User: The target is a VOC family protein from Oligoflexus, possibly just one domain of it: MGTNIKVQTCLWFDSGAEAAAEFYAGLIKNSKVTETIMRDGKPLTVTVNLAGHEVMLLNGGPHFKLTEAASIMAICDDNADADRLYKAFIKNGGTESQCGWLKDRWNVSWQIVPAAFMKMASDKNPEKVARMMEAMMSMKQLDIVKLQKAFDGK

The starting design is a 76-residue minibinder: MSDEERRREALARVGWILMYRLQKAAVAVDPDDPESRRRTAEELESIRRQARGTPFAPIVRRVIERILDEKLREAS

This is the structural model for those sequences.
Amino acid sequence: MGTNIKVQTCLWFDSGAEAAAEFYAGLIKNSKVTETIMRDGKPLTVTVNLAGHEVMLLNGGPHFKLTEAASIMAICDDNADADRLYKAFIKNGGTESQCGWLKDRWNVSWQIVPAAFMKMASDKNPEKVARMMEAMMSMKQLDIVKLQKAFDGK
Amino acid sequence: MSDEERRREALARVGWILMYRLQKAAVAVDPDDPESRRRTAEELESIRRQARGTPFAPIVRRVIERILDEKLREAS
């Protein structure tokens, strides 16, 4: 596969892309800030590698606003990491939405998802999946213990 | 991954989307604003259509009926 195309995601920020990049990189394992481009002595773009996914954060000003139409999904093999990530976003100015969705203080939409939820959601038994999905309807943060109980019929 | 597993994966994601859209609609509606109620009713009908033919249709119907009863009745 000898392609010369490089693809990365660009997110428009009002301001604070540099603080956001440092926050994400410190929070998400195997992540780091890879580039900062300056203009007039201020950060214009900050590129962060988020667990292998390259994202460029652009300090573009208040012209555009991010919406839930685009989100970053963090699928966490370790349930403790899912809990840690979710709570860290909320503690640092984020706003809860529903069903594992949140908006961080820079208006970026996230889905914080335990891998165990994804595995249960793909189960062969549609009644187990439906019970779990119904339990999710009342949740802001995904509670994997309660989801598992509903899945199991308890 | 087999074709059956891919189909189950896709179905699970549809279920997740349906639940999110339902909850978002229920939280966002302003029951005192007729325009908000109208937009929400349209969204709920769209969700009902998306759920058709999936195992989620019964739960989607139950939740929609609850939202209609609790949020879209005339404001008192």

Where do they meet?

Reply: The binder's first helix lies across target strand residues M73, Q98, W101 and V113, and helical residues including F117, M133, M136 and M137. Its third helix meets the target around V129 and E134. All structures and binding effects here are computed, not measured.

User: What happens with R8→Y and V27→I? In the first helix, R8 hydrogen-bonds to the backbone of target S122 and rests against K124, while V27 touches target Q98.

Reply: The variant is predicted to bind about as well as the start, which remains the working design. Its placement on the target is uncertain, so the new contacts are unknown.

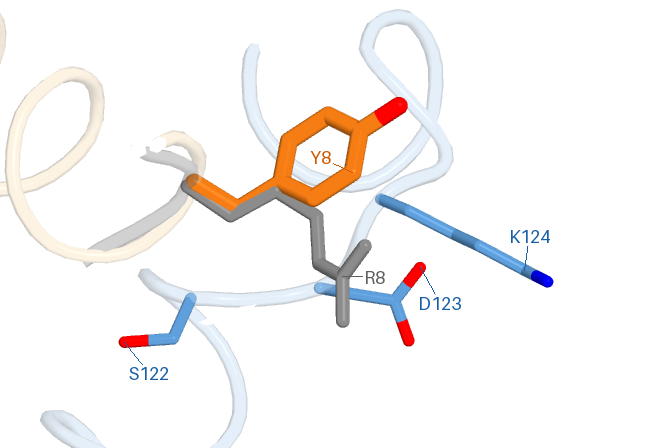
Binder R8→Y beside target S122, D123 and K124, with the old side chain gray, the new one orange and target residues blue. Dashes in these pictures mark polar contacts in a single prediction; a bond that most other predictions lack is treated as absent in the text.

User: In the third helix, I59 leans on target E134. What about I59→P?

Reply: There is little change in silico, and it is not kept. P59 touches target A130 instead. Proline often strains helices, but this position may tolerate it because it lies near the helix's beginning.

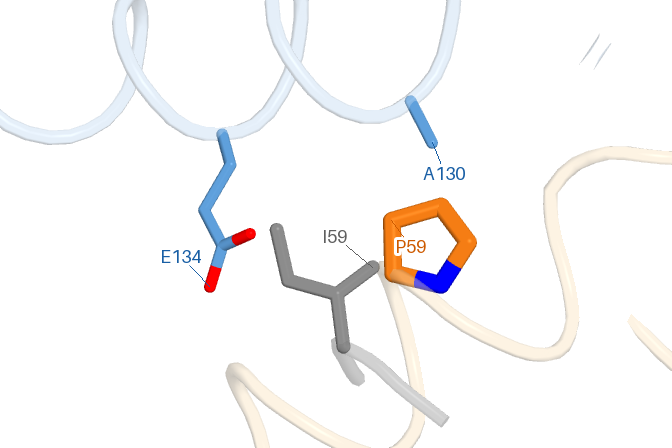
Binder I59→P with target A130 and E134.

User: M19, in the first helix, nestles among target M133, M136 and M137, and R62, in the third, forms a salt bridge with target E134. How do M19→R and R62→A fare?

Reply: The pair underperforms in silico and is dropped. No reliable pose emerges. Putting a charge among methionines could be costly, as could removing the salt bridge, and this variant cannot separate them.

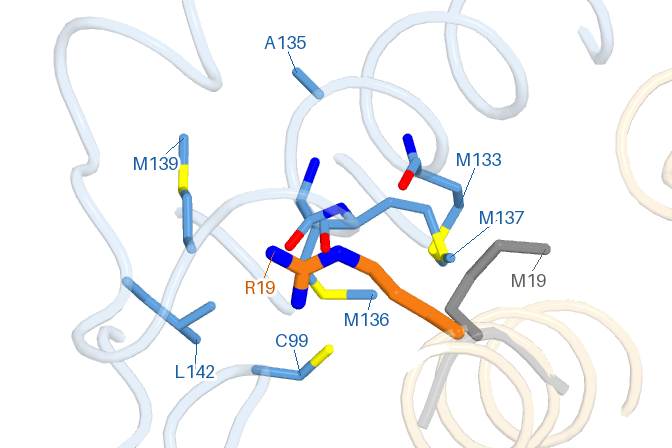
Binder M19→R, laid onto the earlier design's pose, near target M133, M136 and M137.

User: And V27→D, where the valine touches target Q98?

Reply: Predicted binding is essentially level, so V27 stays. D27 hydrogen-bonds to Q98, while binder Q23 loses its hydrogen bond to the backbone of target M137. The two effects may cancel.

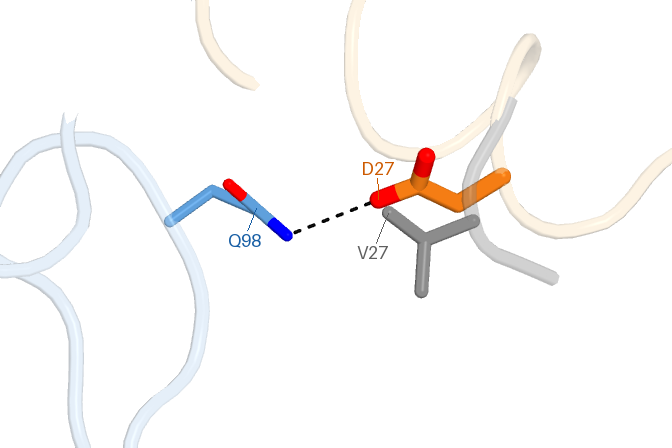
Binder V27→D with target Q98.

User: F56, in the third helix, lies against target V129 and M133. What does F56→H do?

Reply: The variant performs much like the working design in silico and is not adopted. H56 makes no lasting contact with the target, which suggests the phenylalanine contributes little here.

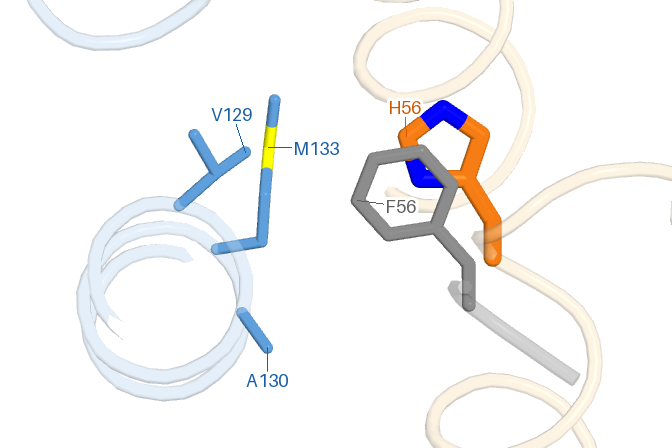
Binder F56→H near target V129, A130 and M133.

User: What about F56→W at that same spot, together with L22→R? L22 is in the first helix, touching target M137.

Reply: This variant is predicted to bind worse and is set aside. Its binding geometry is unresolved. A bulkier ring might crowd the site, or arginine might suit the methionine poorly, but neither is tested alone.

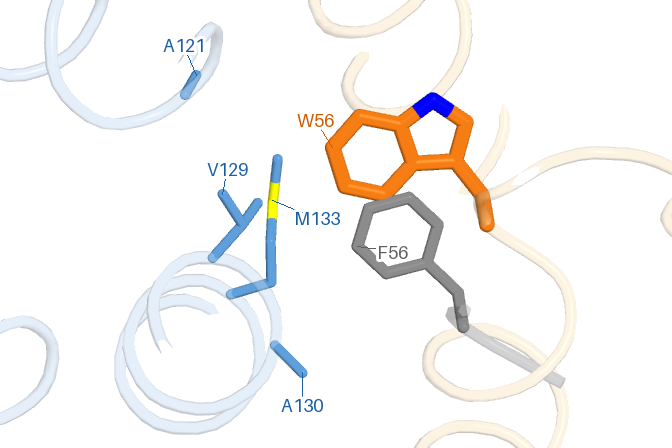
Binder F56→W near target A121, V129, A130 and M133.

User: In the first helix, W16 contacts target M73, V113, F117, M118 and M136, and Y20 sits against target W101. How do W16→Y and Y20→H turn out?

Reply: Together they outperform the start in silico, making this the working design. Y16 keeps the tryptophan's partners except M118, and now reaches target C99 and hydrogen-bonds to its backbone. H20 touches target Q98, C99 and W101, with a hydrogen bond to W101. Binder A12 also gains target S122, while binder V63 leaves M137. Either new hydrogen bond might help, but the substitutions arrive together.

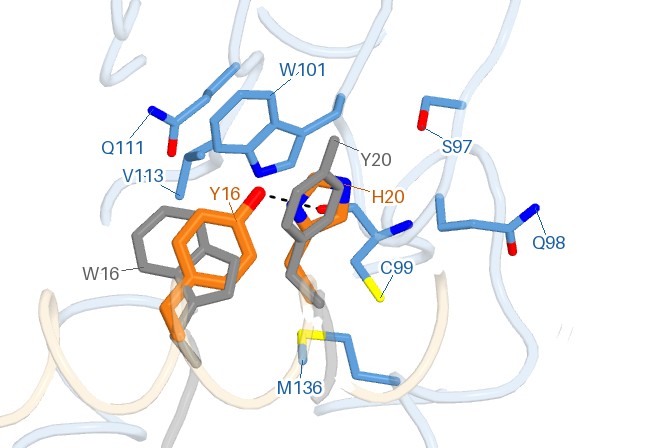
Binder W16→Y and Y20→H with target Q98, C99, W101, V113 and M136.

User: Then what does the reversal H20→Y do, given the histidine's contacts with Q98, C99 and W101?

Reply: It is predicted to bind better still and is carried forward. Y20 touches the same residues without the hydrogen bond, and binder I59 gains target A130. The larger ring probably covers this surface more fully.

The working design now differs from the start only by W16→Y, which isolates that substitution as a predicted gain. Tyrosine seems to suit the pocket by offering a ring to its nonpolar walls and a hydroxyl to the backbone of C99.

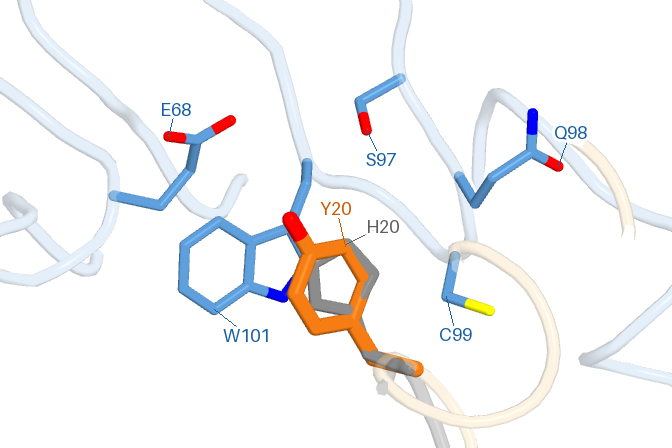
Binder H20→Y with target E68, Q98, C99 and W101.

User: Y16 occupies that pocket, and L22 now only grazes target M137. What comes of Y16→L with L22→T?

Reply: Predicted binding is far worse, so both are discarded. L16 retains only F117 and M136, and the hydrogen bond is gone. T22 touches M137 and binder R13 reaches target M73, but A12 loses S122 and Y20 loses C99. Leucine probably underfills the pocket, though threonine, a poorer helix former, may share the blame.

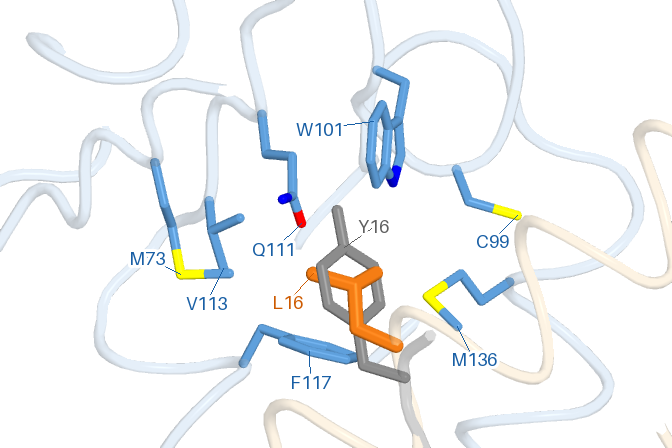
Binder Y16→L among target M73, C99, V113, F117 and M136.

User: Suppose M19→R is paired with F56→L. M19 meets target M133, M136 and M137, and F56 meets V129 and M133.

Reply: That variant underperforms by a wide margin in silico and is not kept. R19 still touches M133 and M136 and hydrogen-bonds to the backbone of M133, but loses M137. L56 has no persistent partner. Binder Y20 also loses C99, and Q23 its hydrogen bond to M137. Since F56→H gave up the same contacts harmlessly, a charge in the methionine patch is the likelier cause, although it is not isolated.

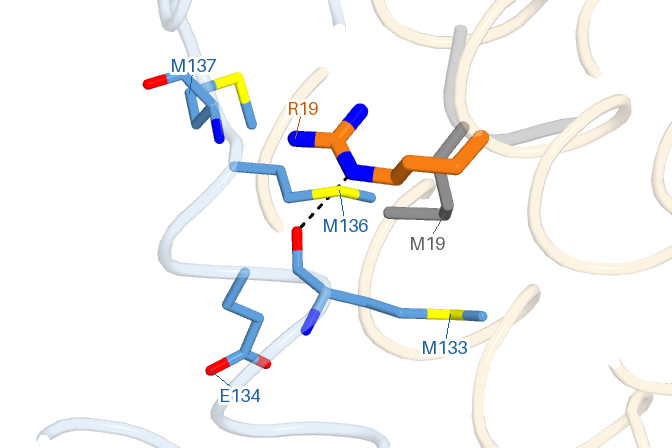
Binder M19→R with target M133, E134, M136 and M137.

User: R13, in the first helix, brushes target I75 and M118, and Y20 covers Q98, C99 and W101. What about R13→N with Y20→I?

Reply: The combination is predicted to bind much worse, leaving the working design unchanged. It cannot be placed with confidence, so contacts offer no explanation. Losing the flat ring beside W101 is a plausible cause, but asparagine could also weaken the helix.

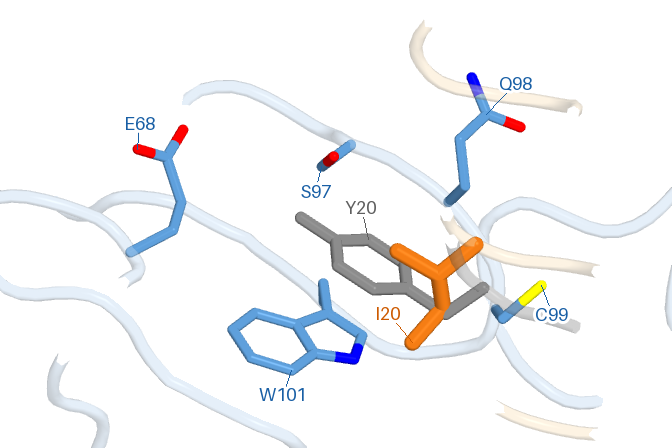
Binder Y20→I near target E68, Q98, C99 and W101.

User: Earlier in that helix, E9 lightly touches target S122, and A12 sits against A121 and S122. How do E9→K and A12→I do?

Reply: They underperform badly in silico and are dropped. Without a dependable pose, the reason is a guess: branched isoleucine may not fit where alanine lets the helices approach closely. The charge reversal at position 9 could matter too.

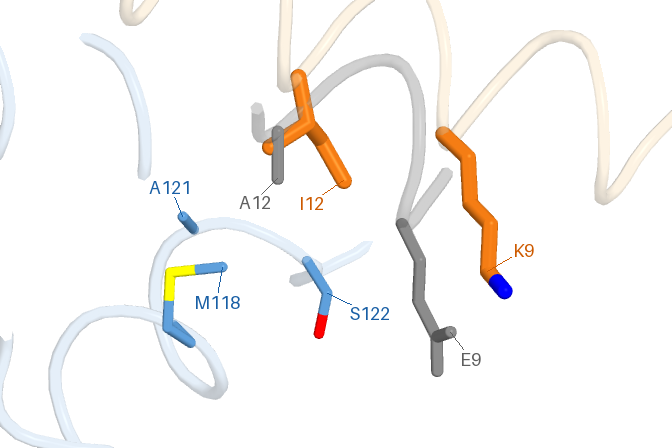
Binder E9→K and A12→I near target M118, A121 and S122.

User: Q23, in the first helix, touches target Q98 and M137 and hydrogen-bonds to the latter's backbone. I59 contacts target A130 and E134. What about Q23→K with I59→L?

Reply: This variant outperforms the working design in silico and replaces it. K23 preserves the glutamine's interactions and adds target C99. L59 keeps A130 and E134 and adds M133. Lysine's long chain can lie along the surface while its amine reaches a backbone carbonyl, and leucine's branching may fit the target helix better. The credit could belong to either or both.

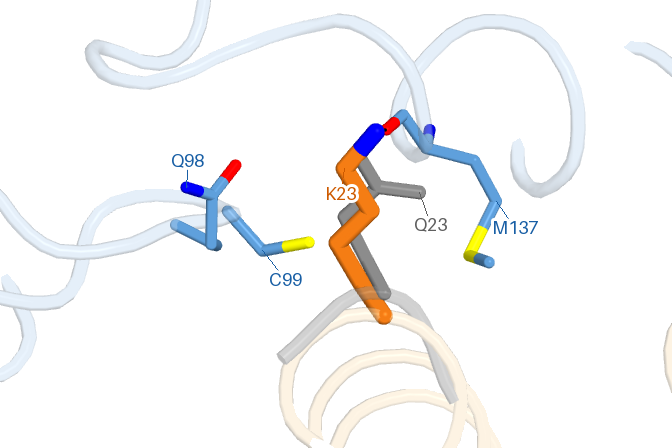
Binder Q23→K with target Q98, C99 and M137.

User: E74, late in the third helix, has no regular contact with the target. Does E74→R matter?

Reply: Predicted binding hardly moves, and E74 stays. R74 also finds no partner, so the reversed charge is probably too distant to count.

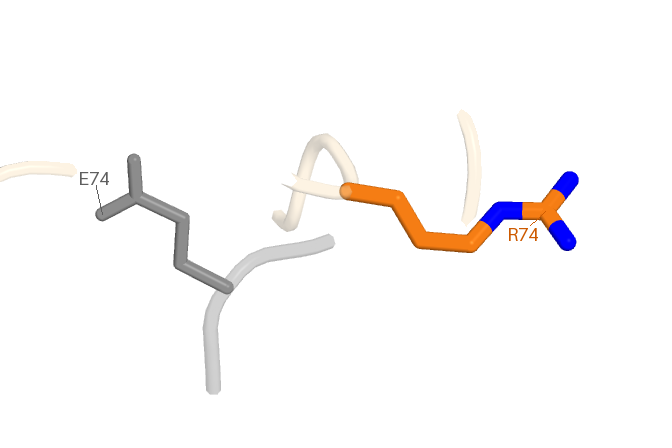
Binder E74→R, with the old binder laid onto the new pose and no target residue close enough to draw.

User: And A41→L, in the second helix, where alanine makes no stable target contact?

Reply: It ties with the working design in silico and is not retained. L41 likewise stays off the interface, so its added nonpolar surface presumably has nothing on the target to cover.

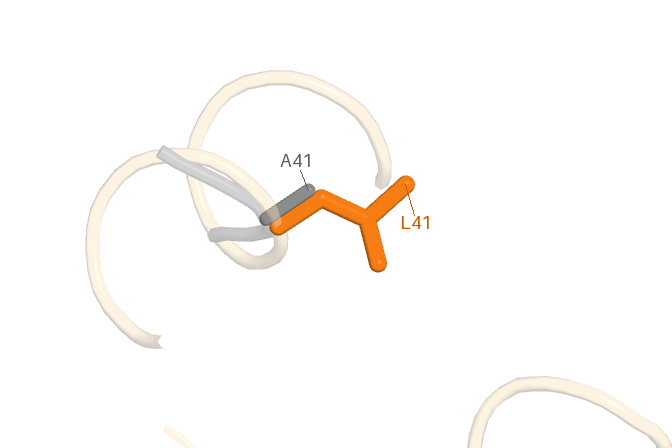
Binder A41→L, with no target residue near enough to show.

User: R8 touches target S122 and K124 and hydrogen-bonds to the S122 backbone, while Y20 lies on Q98, C99 and W101. What follows from R8→M and Y20→L?

Reply: The pair is predicted to bind far worse and is rejected. M8 keeps both neighbors but loses the hydrogen bond, and L20 holds only W101. Binder E4 gains K124, but R13 loses M118, Y16 loses a contact with C99, and K24 loses its salt bridge to target E68. An earlier variant lacking R8 held level, albeit with an uncertain pose, so the missing ring at position 20 is the stronger suspect.

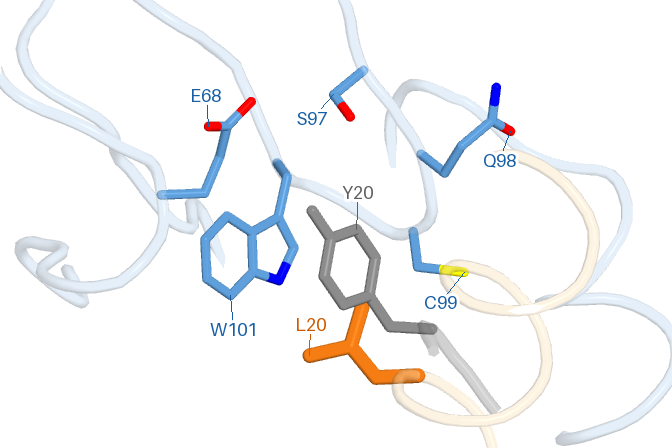
Binder Y20→L with target E68, Q98, C99 and W101.

User: R7, in the first helix, has no consistent target partner. What does R7→Q change?

Reply: Very little in silico, so R7 remains. Q7 does not engage the target either, suggesting that this charge adds little at the interface.

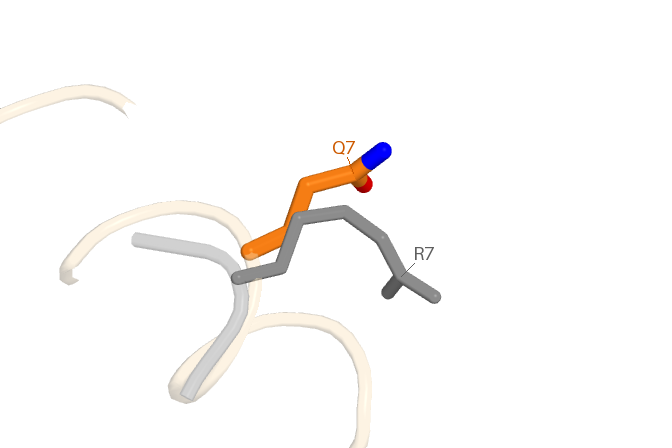
Binder R7→Q, with no target residue within drawing range.

User: What about M19→V alone, where methionine contacts target M133, M136 and M137?

Reply: Valine is predicted to bind worse, so M19 stays. V19 touches the same methionines and binder V63 regains M137, but Y20 loses C99 and L59 loses A130. Being nonpolar is apparently not enough: the short, branched side chain may fill the space less well and shift neighboring contacts.

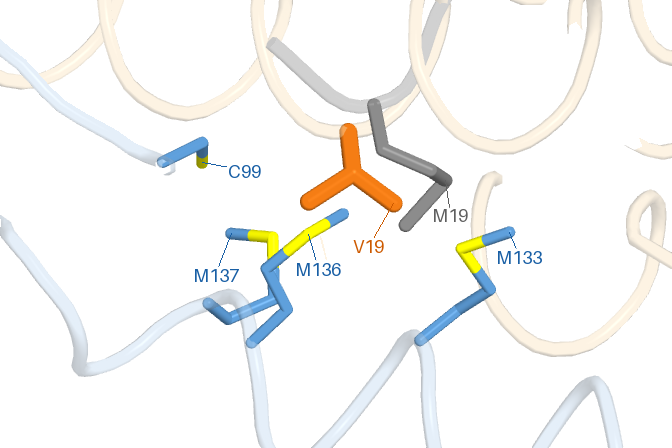
Binder M19→V with target C99, M133, M136 and M137.

User: Which design comes out best overall?

Reply: The one carrying W16→Y, Q23→K and I59→L. It is predicted to bind far better than the start, with a confidently modelled interface.

Its sequence is: MSDEERRREALARVGYILMYRLKKAAVAVDPDDPESRRRTAEELESIRRQARGTPFAPLVRRVIERILDEKLREAS

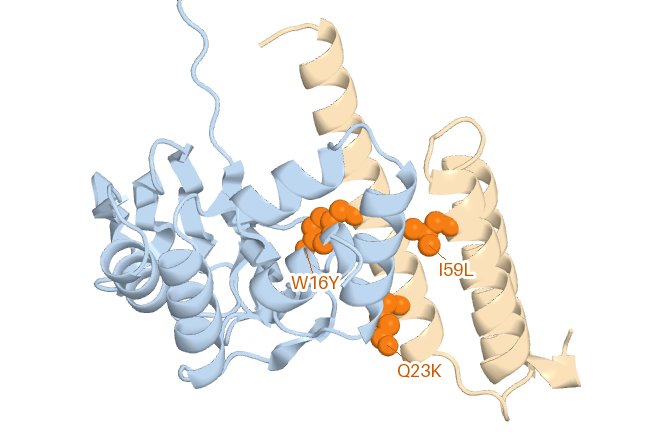
The whole final complex, with the target pale blue, the binder pale orange and side chains that differ from the start as orange spheres.

User: So what does this target want from a binder?

Reply: The predictions favor an interface centered on binder positions 16, 19 and 20. Position 16 suits tyrosine, which contacts target M73, V113, F117 and M136 while hydrogen-bonding to the C99 backbone. Position 19 suits a long, flexible, nonpolar methionine among target M133, M136 and M137. Position 20 suits an aromatic ring across target Q98, C99 and W101, with tyrosine ahead of histidine.

Around that core, K23 and L59 are favored as a pair. The best model also has a small A12 against target A121 and S122, a hydrogen bond from R8 to S122, and salt bridges from K24 to target E68 and from R62 and R66 to target E134, though none is tested alone.

The predictions argue against valine at 19. Less certainly, because those substitutions come in pairs, they argue against arginine at 19, aliphatic replacements at 16 or 20, and bulk at 12. Single substitutions at 27 and 56, or off the interface at 7, 41 and 74, bring no predicted gain.